# Shaping a minibinder against the amidase AmpD

The target was 1,6-anhydro-N-acetylmuramyl-L-alanine amidase AmpD from Armatimonadota, possibly a single domain of it: MRTAVPLVACMAVMAHAQDTPPPAYEYVPGSFVLFESPNFGDRPEGTVIDTIVLHHTASSGLDGVIKWFQMPESQVSAHFTVGKDGTIVQHVSTYKRAWHAGKSIDQYGRENLNDFSVGIELVNKGDGSEPWTKEQVEATQHLVAAMMRRFPIRQIVSHEKIAVPAGRKNDPLGFPWESMRRFGVSLWY

The starting design was an 84-residue minibinder: MTMEEAAEAIVKRFSKDFKEVIAIPDEEDGILEINLLVSQGEGKRRVMIVIFLPKDDIEEMDEEEVFEEVEKHIKKHEKHVKKH

Predicted starting complex, target first:
């Protein structure tokens, strides 16, 4: 929390200070779109955001995911979605608890990963029939780098690996995890 | 242009195209953040295009080049924001 986040968040949050949740604007070279979701809560007080969870959407379209996360009745969300063309959408402030991990436990025995993680949904049918595009993987790398500049990220994990019971999830199926090795943090997938 | 000059020009140029335009120079990080409010839907939830332009790039641009760079980002996202 003591990185550049207070200064950057102060400038970006000042533009959004009147609304809750304020989006946490990350310094990602380029651009993204905010499509706010109502599906979020507060993180526990004193939480250290130290984990990134990667998901696949199990759908081929970004617009359907946006609509799904905008529906209060869906009761799900992620912080970000990355489309096949590399488009980044933010749905939930990274300082807020998105509803993406479900029943979960990490490699250190910590439960309830929604409490201390950033959830990134990657658009893919999730059945092995769609390639992971270069644009999508590169955009994901940029987003992860931005998260690491703001938060003391110690691990990047798959939804599959953290899901309880084992086997409940398979995402992100076929994702090129080698693309995440550059960040020098634990990969658990 | 300086980031402050670009911020003022961007707000002036794009304010008629969006519900709100905010441009925030961050000299410490060398980034101009541009927030283009497209709509506020049911429940006041926002749809925004957020653009980050590096200071070093802006300082090599004239006003027209800055506008073209912003327009490039707007076009990149036009399909998604128009649908929503």
């Amino acid at each position: 929390m003591r990185t550049a986040v207070p200064l950057v968040a102060c400038m970006a949050v000042m533009a959004h200070a009147q609304d809750t949740p304020p989006p946490a604007y990350e310094y990602v070279p380029g651009s993204f779109v905010l499509f706010e979701s109502p599906n979020f809560g507060d993180r526990p007080e004193g939480t250290v955001i130290d984990t990134i969870v990667l998901h696949h959407t199990a759908s081929s379209g970004l617009d359907g995911v946006i609509k799904w996360f905008q529906m209060p009745e869906s009761q799900v969300s992620a912080h970000f979605t990355v489309g096949k063309d590399g488009t980044i959408v933010q749905h939930v402030s990274t300082y807020k608890r998105a509803w993406h991990a479900g029943k979960s436990i990490d490699q250190y025995g910590r439960e309830n990963l929604n409490d201390f993680s950033v959830g990134i949904e990657l658009v893919n049918k999730g059945d092995g029939s769609e390639p992971w595009t270069k644009e999508q993987v590169e955009a994901t790398q940029h987003l992860v780098a931005a998260m690491m500049r703001r938060f003391p990220i110690r691990q990047i994990v798959s939804h599959e690996k953290i899901a309880v019971p084992a086997g409940r999830k398979n995402d992100p199926l076929g994702f090129p995890w080698e693309s995440m090795r550059r960040f020098g943090v634990s990969l658990w997938y | 242009m300086t980031m402050e000059e670009a911020a003022e020009a961007i707000v002036k140029r794009f304010s008629k195209d969006f519900k709100e335009v905010i441009a925030i120079p961050d000299e410490e990080d060398g980034i101009l953040e541009i927030n283009l409010l497209v709509s506020q839907g049911e429940g006041k939830r926002r749809v925004m295009i957020v653009i980050f332009l590096p200071k070093d790039d802006i300082e090599e641009m004239d006003e027209e080049e800055v506008f073209e760079e912003v327009e490039k980002h707007i076009k990149k996202h036009e399909k998604h924001v128009k649908k929503h």

In the starting model, binder strand 3 paired through backbone hydrogen bonds with the target segment from G30 to E36. Binder helix 3 lay alongside, reaching from target S31 to a patch formed by target F35, L62, D63, I66 and K67.

All structures and binding outcomes here were computed, and none came from an assay. Each step mutated the best binder so far, called the parent, and was compared with it.

## Strand 3 and the tip of helix 3

The first step changed F to E at position 52, in strand 3, and predicted affinity was lower. F52 had rested against target Y25 and F32. E52 kept the backbone hydrogen bond to target G30, but in a shifted pose it met target V28 and P29 and formed a salt bridge with target R2. A charge may have been a poor exchange for aromatic packing. The parent was retained.

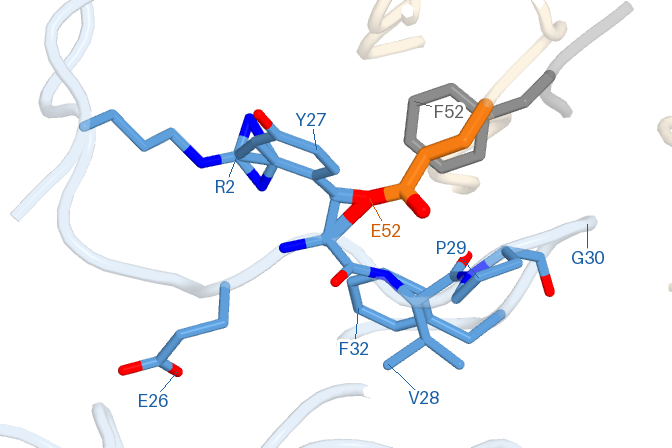
F to E at position 52, with the old side chain in gray, the new one in orange and target residues, including R2, V28, P29 and F32, in blue. Dashes in these pictures mark polar contacts in a single prediction; some don't hold up in repeat predictions, and the text doesn't count them.

Next came E to Q at position 33, F to N at position 52 and H to F at position 84, which together raised predicted affinity. On strand 2, Q33 reached target Y27, whereas E33 had lacked a steady partner. N52 gave up the aromatic packing but added a hydrogen bond to the backbone of target V28. At the binder's terminus, F84 kept the contacts with target F35, I66 and K67 and added target D63. No single mutation could be credited, and all three passed into the new parent.

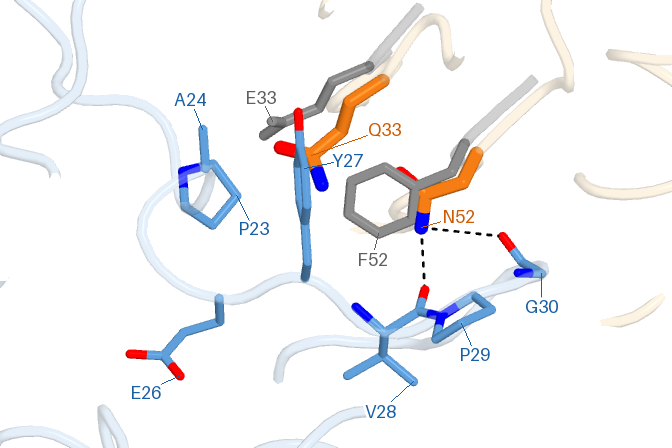
F to N at position 52 and E to Q at position 33, near target Y27, V28 and G30.

Combining K to H at position 12, I to W at position 49 and F to W at position 84 made predicted affinity far lower. Position 12, in helix 1, had no steady target contact either way, and position 49, in strand 3, only grazed the target. W84 held on to target F35 alone, and binder K83 lost its salt bridge to target D63. The larger ring may have fitted this patch badly, although the other mutations could have contributed. None was kept.

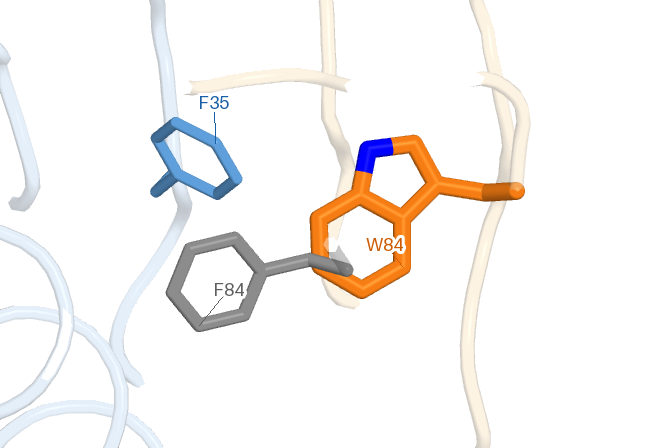
F to W at position 84 beside target F35, with the old binder laid onto the new pose.

With H to R at position 80, in helix 3, predicted affinity was higher. H80 had made only glancing contacts in the parent. R80 lay against target F35, L62 and I66 and formed a salt bridge with target D63. Arginine carries its charge at the end of a hydrocarbon stem, which probably suited a hydrophobic patch bordered by an acid. This design became the parent.

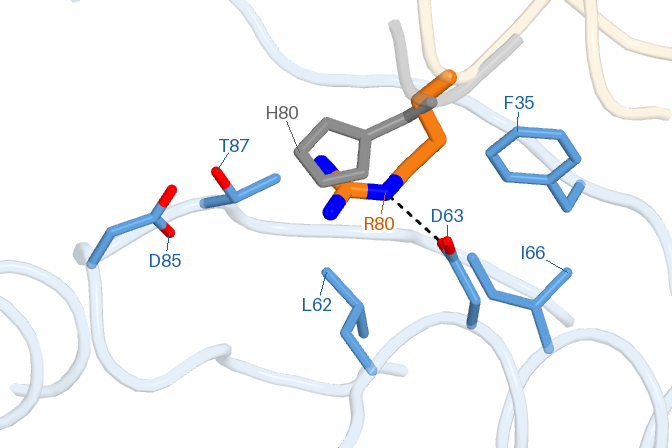
H to R at position 80, among target F35, L62, D63 and I66.

## Across the binder's sheet

Changing I to Y at position 51, in strand 3, lowered predicted affinity. I51 had touched target S31, and Y51 reached target G30 as well, but the binder moved and its H73 lost contact with that glycine. The ring seemed to gain its contact at a neighbor's expense, and I51 stayed.

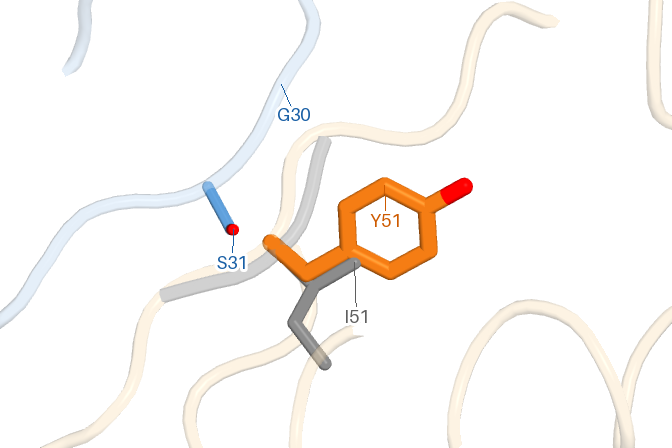
I to Y at position 51, beside target G30 and S31.

The following step joined E to P at position 20, K to A at position 44 and I to A at position 51, and predicted affinity fell. P20, in strand 1, gained a faint contact with target H16, while position 44 brushed target E36 as before. A51 only skimmed target G30 and S31. Lost packing could explain the result, as could proline, which lacks the backbone NH used in strand pairing. The set was discarded.

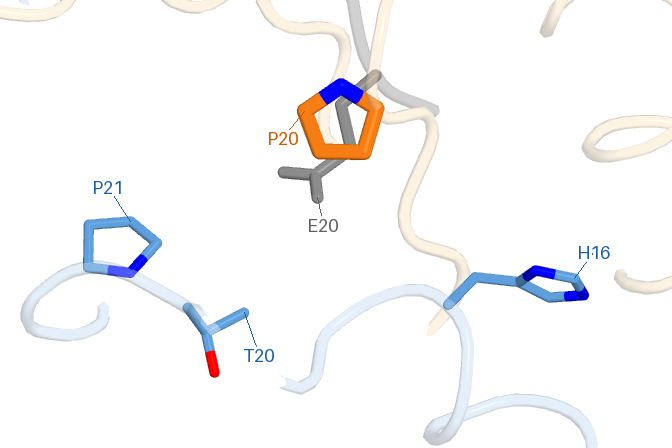
E to P at position 20, near target H16, T20 and P21.

Together, D to E at position 29, N to H at position 35 and V to I at position 50 left predicted affinity about the same. Loop residue E29 stayed against target Y27 and added a salt bridge to target R149, while H35 and I50 both gained packing against target Y25. These added contacts did not explain the flat result, and the parent stood.

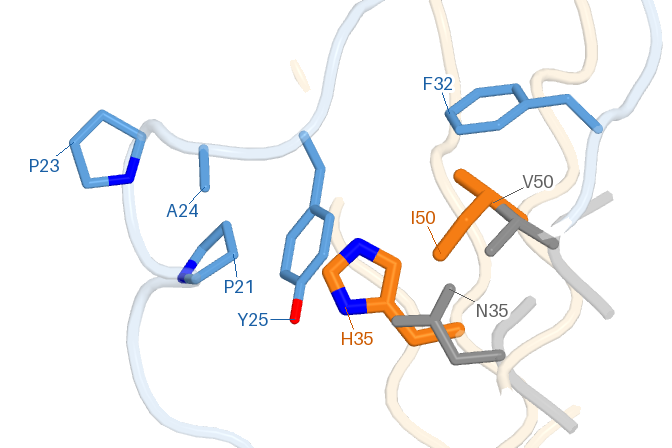
V to I at position 50 and N to H at position 35, near target A24, Y25 and F32.

N to Y at position 52 made little difference to predicted affinity. N52 had touched target Y27 and hydrogen-bonded to the backbone of target E26 and V28. Y52 instead bonded to the backbone of target P22 and lay against target P22, P23 and F32. Two uncharged side chains apparently found comparable arrangements along this loop, and N52 remained.

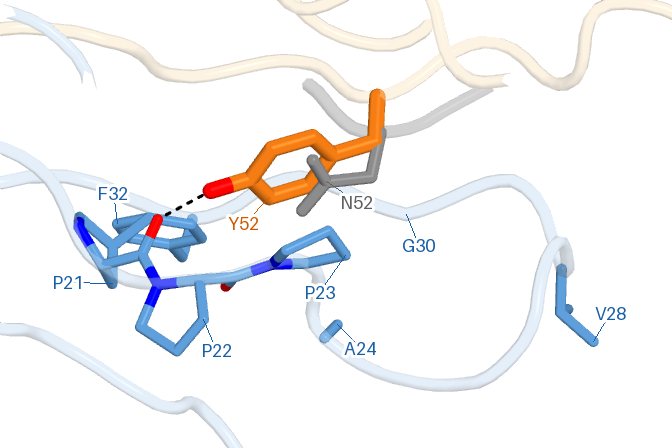
N to Y at position 52, with target P22, P23, V28 and F32.

After I to M at position 31, in strand 2, predicted affinity was essentially unchanged. I31 had leaned on target Y27, whereas M31 found no lasting partner in the shifted pose. That contact appeared dispensable, but the mutation was not carried forward.

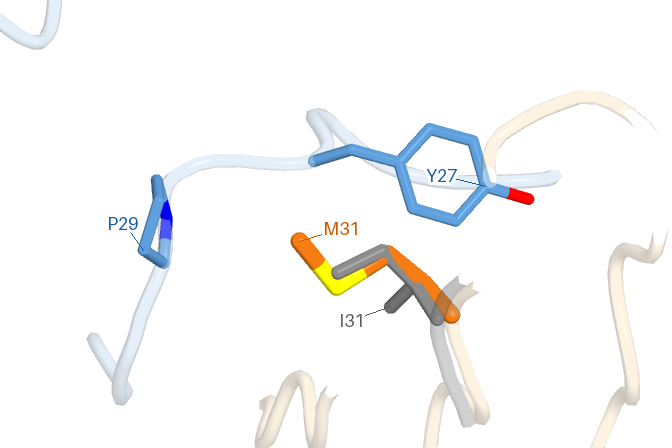
I to M at position 31, near target Y27 and P29.

A step combining N to G at position 35, R to W at position 45 and R to F at position 46 gave lower predicted affinity. Position 35 remained peripheral, and W45 covered target E36 and P38 as R45 had. F46 preserved the backbone hydrogen bonds but lost the salt bridge to target E36 and the packing against target P21, L34 and E36. Removing R46 was a plausible cause, though it was not tested alone. The parent was kept.

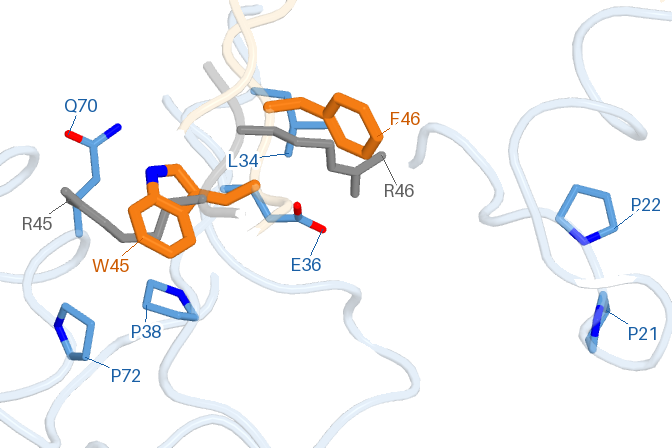
R to F at position 46 and R to W at position 45, with target P21, L34, E36 and P38.

## Where helix and strand flank the target

The mutations M to I at position 48, V to I at position 50 and H to T at position 77 sent predicted affinity far lower. Both strand positions kept their partners, target L34 and F32 respectively. In helix 3, H77 had hydrogen-bonded to target S31 and covered target S31 to V33, but T77 reached only the valine. Binder I51 also lost target S31. The contacts pointed toward position 77 without isolating it, and all three mutations were dropped.

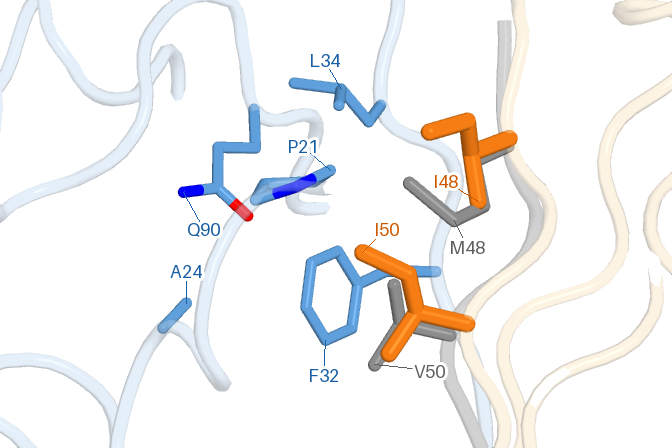
V to I at position 50 and M to I at position 48, beside target F32 and L34.

Shortening I to V at position 49 left predicted affinity roughly level. Either side chain only grazed target F32, so the missing methyl group probably had little role at the interface. I49 was retained.

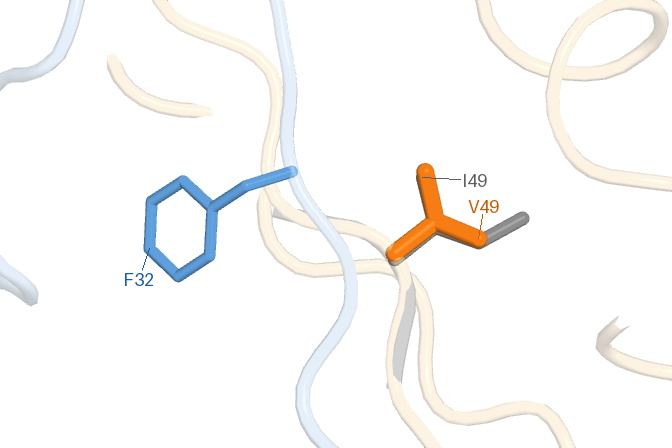
I to V at position 49, near target F32.

With E to R at position 20, I to A at position 24 and R to I at position 80, predicted affinity hardly moved. R20 gained a salt bridge to target D19, and position 24 had no steady contact before or after. I80 lost the salt bridge to target D63 but still packed against target F35, L62 and I66. Covering that patch may have mattered more than charge, unless R20 offset a loss. The parent continued with R80.

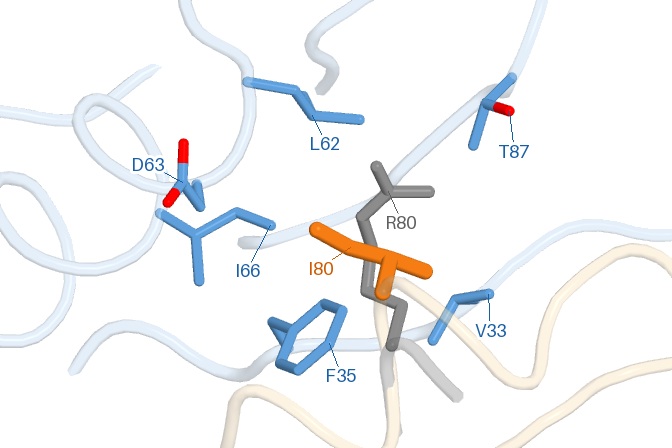
R to I at position 80, among target F35, L62, D63 and I66.

On its own, H to D at position 77 produced far lower predicted affinity. Like threonine, aspartate touched only target V33, losing the hydrogen bond to target S31 and the packing against target S31 and F32. Binder K76 picked up a hydrogen bond to that serine, evidently without compensating. Histidine's combination of a flat ring and a polar nitrogen seemed important here, and H77 stayed.

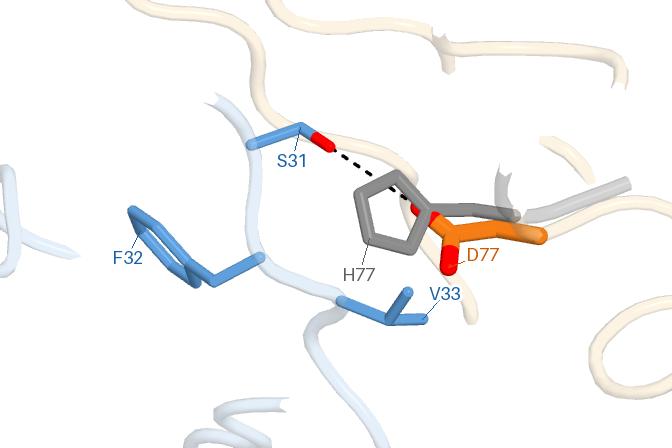
H to D at position 77, against target S31, F32 and V33.

One helical turn away, H to L at position 73 lowered predicted affinity. L73 still touched target S31 but could not hydrogen-bond to it, and no longer met target G30. Binder I51 lost its contact with the serine too. Hydrophobic bulk alone appeared insufficient at this polar spot, and H73 was kept.

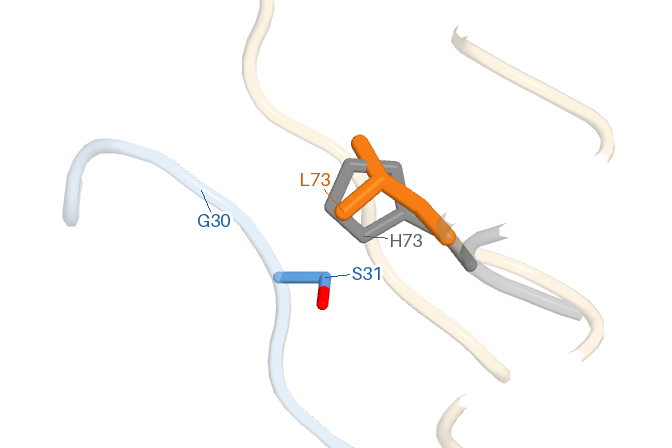
H to L at position 73, beside target G30 and S31.

## The face toward target Y25 and L34

Made alone, V to I at position 50 gave higher predicted affinity. V50 had packed against target F32 and paired with its backbone. I50 did both and, as the pose adjusted, also reached target Y25 and L34. Its extra methyl group probably filled this hydrophobic cluster better, a benefit that accompanying mutations may have masked earlier. This design became the parent.

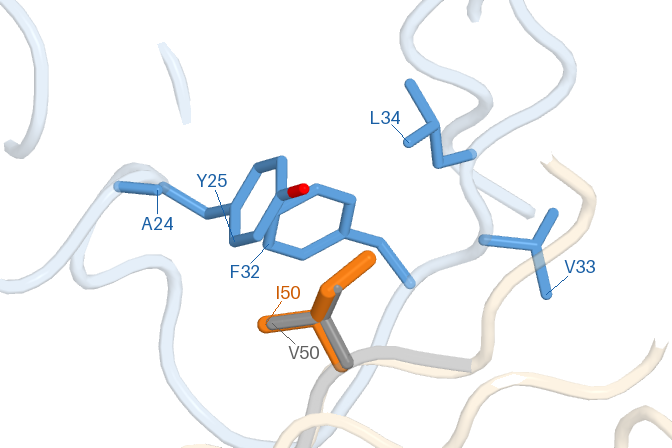
V to I at position 50, among target Y25, F32 and L34.

When M was changed to Y at position 48, predicted affinity dropped. M48 had touched both target Y25 and L34, whereas Y48 kept only the packing and backbone bond with the leucine. Binder R46 lost its contacts with both residues, and binder D26 parted from target Y27. The rigid ring may have unsettled a region that accommodated flexible methionine, and the mutation was not adopted.

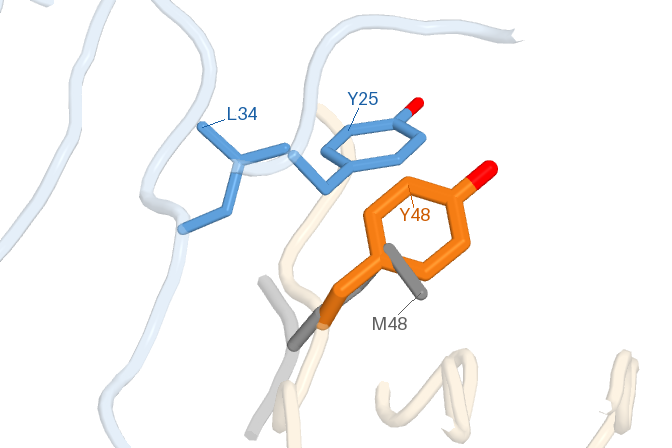
M to Y at position 48, beside target Y25 and L34.

## The interface as a whole

The best design carried E to Q at position 33, V to I at position 50, F to N at position 52, H to R at position 80 and H to F at position 84. Its predicted affinity was far higher than that of the starting design, and its interface was modelled with confidence.

Its sequence was: MTMEEAAEAIVKRFSKDFKEVIAIPDEEDGILQINLLVSQGEGKRRVMIIINLPKDDIEEMDEEEVFEEVEKHIKKHEKRVKKF

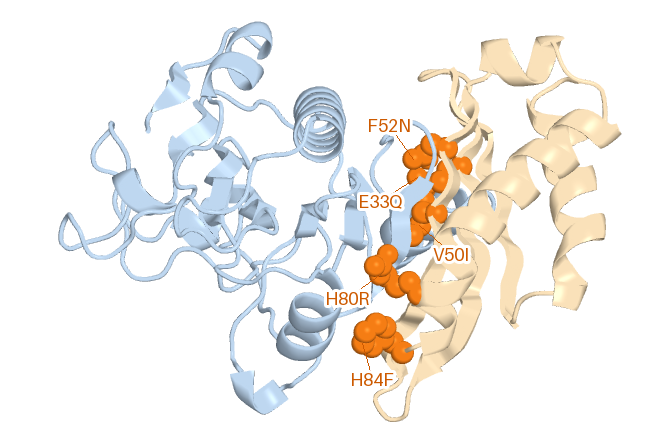
The final complex, with the target in pale blue, the binder in pale orange and side chains that differ from the start as orange spheres.

The predictions favored a binder strand that paired with target E36, L34, F32 and G30 through positions 46, 48, 50 and 52. The preferred design placed arginine at 46 beside target E36, flexible methionine at 48 and isoleucine at 50 against target Y25 and L34, and an uncharged hydrogen-bonding residue at 52. On helix 3, the predictions favored histidines at 73 and 77 around target S31, a side chain at 80 able to cover target F35 and L62, and phenylalanine at 84, although F84 was never tested alone.

They disfavored acids at 52 and 77, leucine at 73 and tyrosine at 48 or 51. Combined steps also cast doubt on phenylalanine at 46, alanine at 51, threonine at 77 and tryptophan at 84. Overall, predicted affinity was best served by fuller hydrophobic packing that left the strand pairing and the histidine hydrogen bonds to target S31 intact.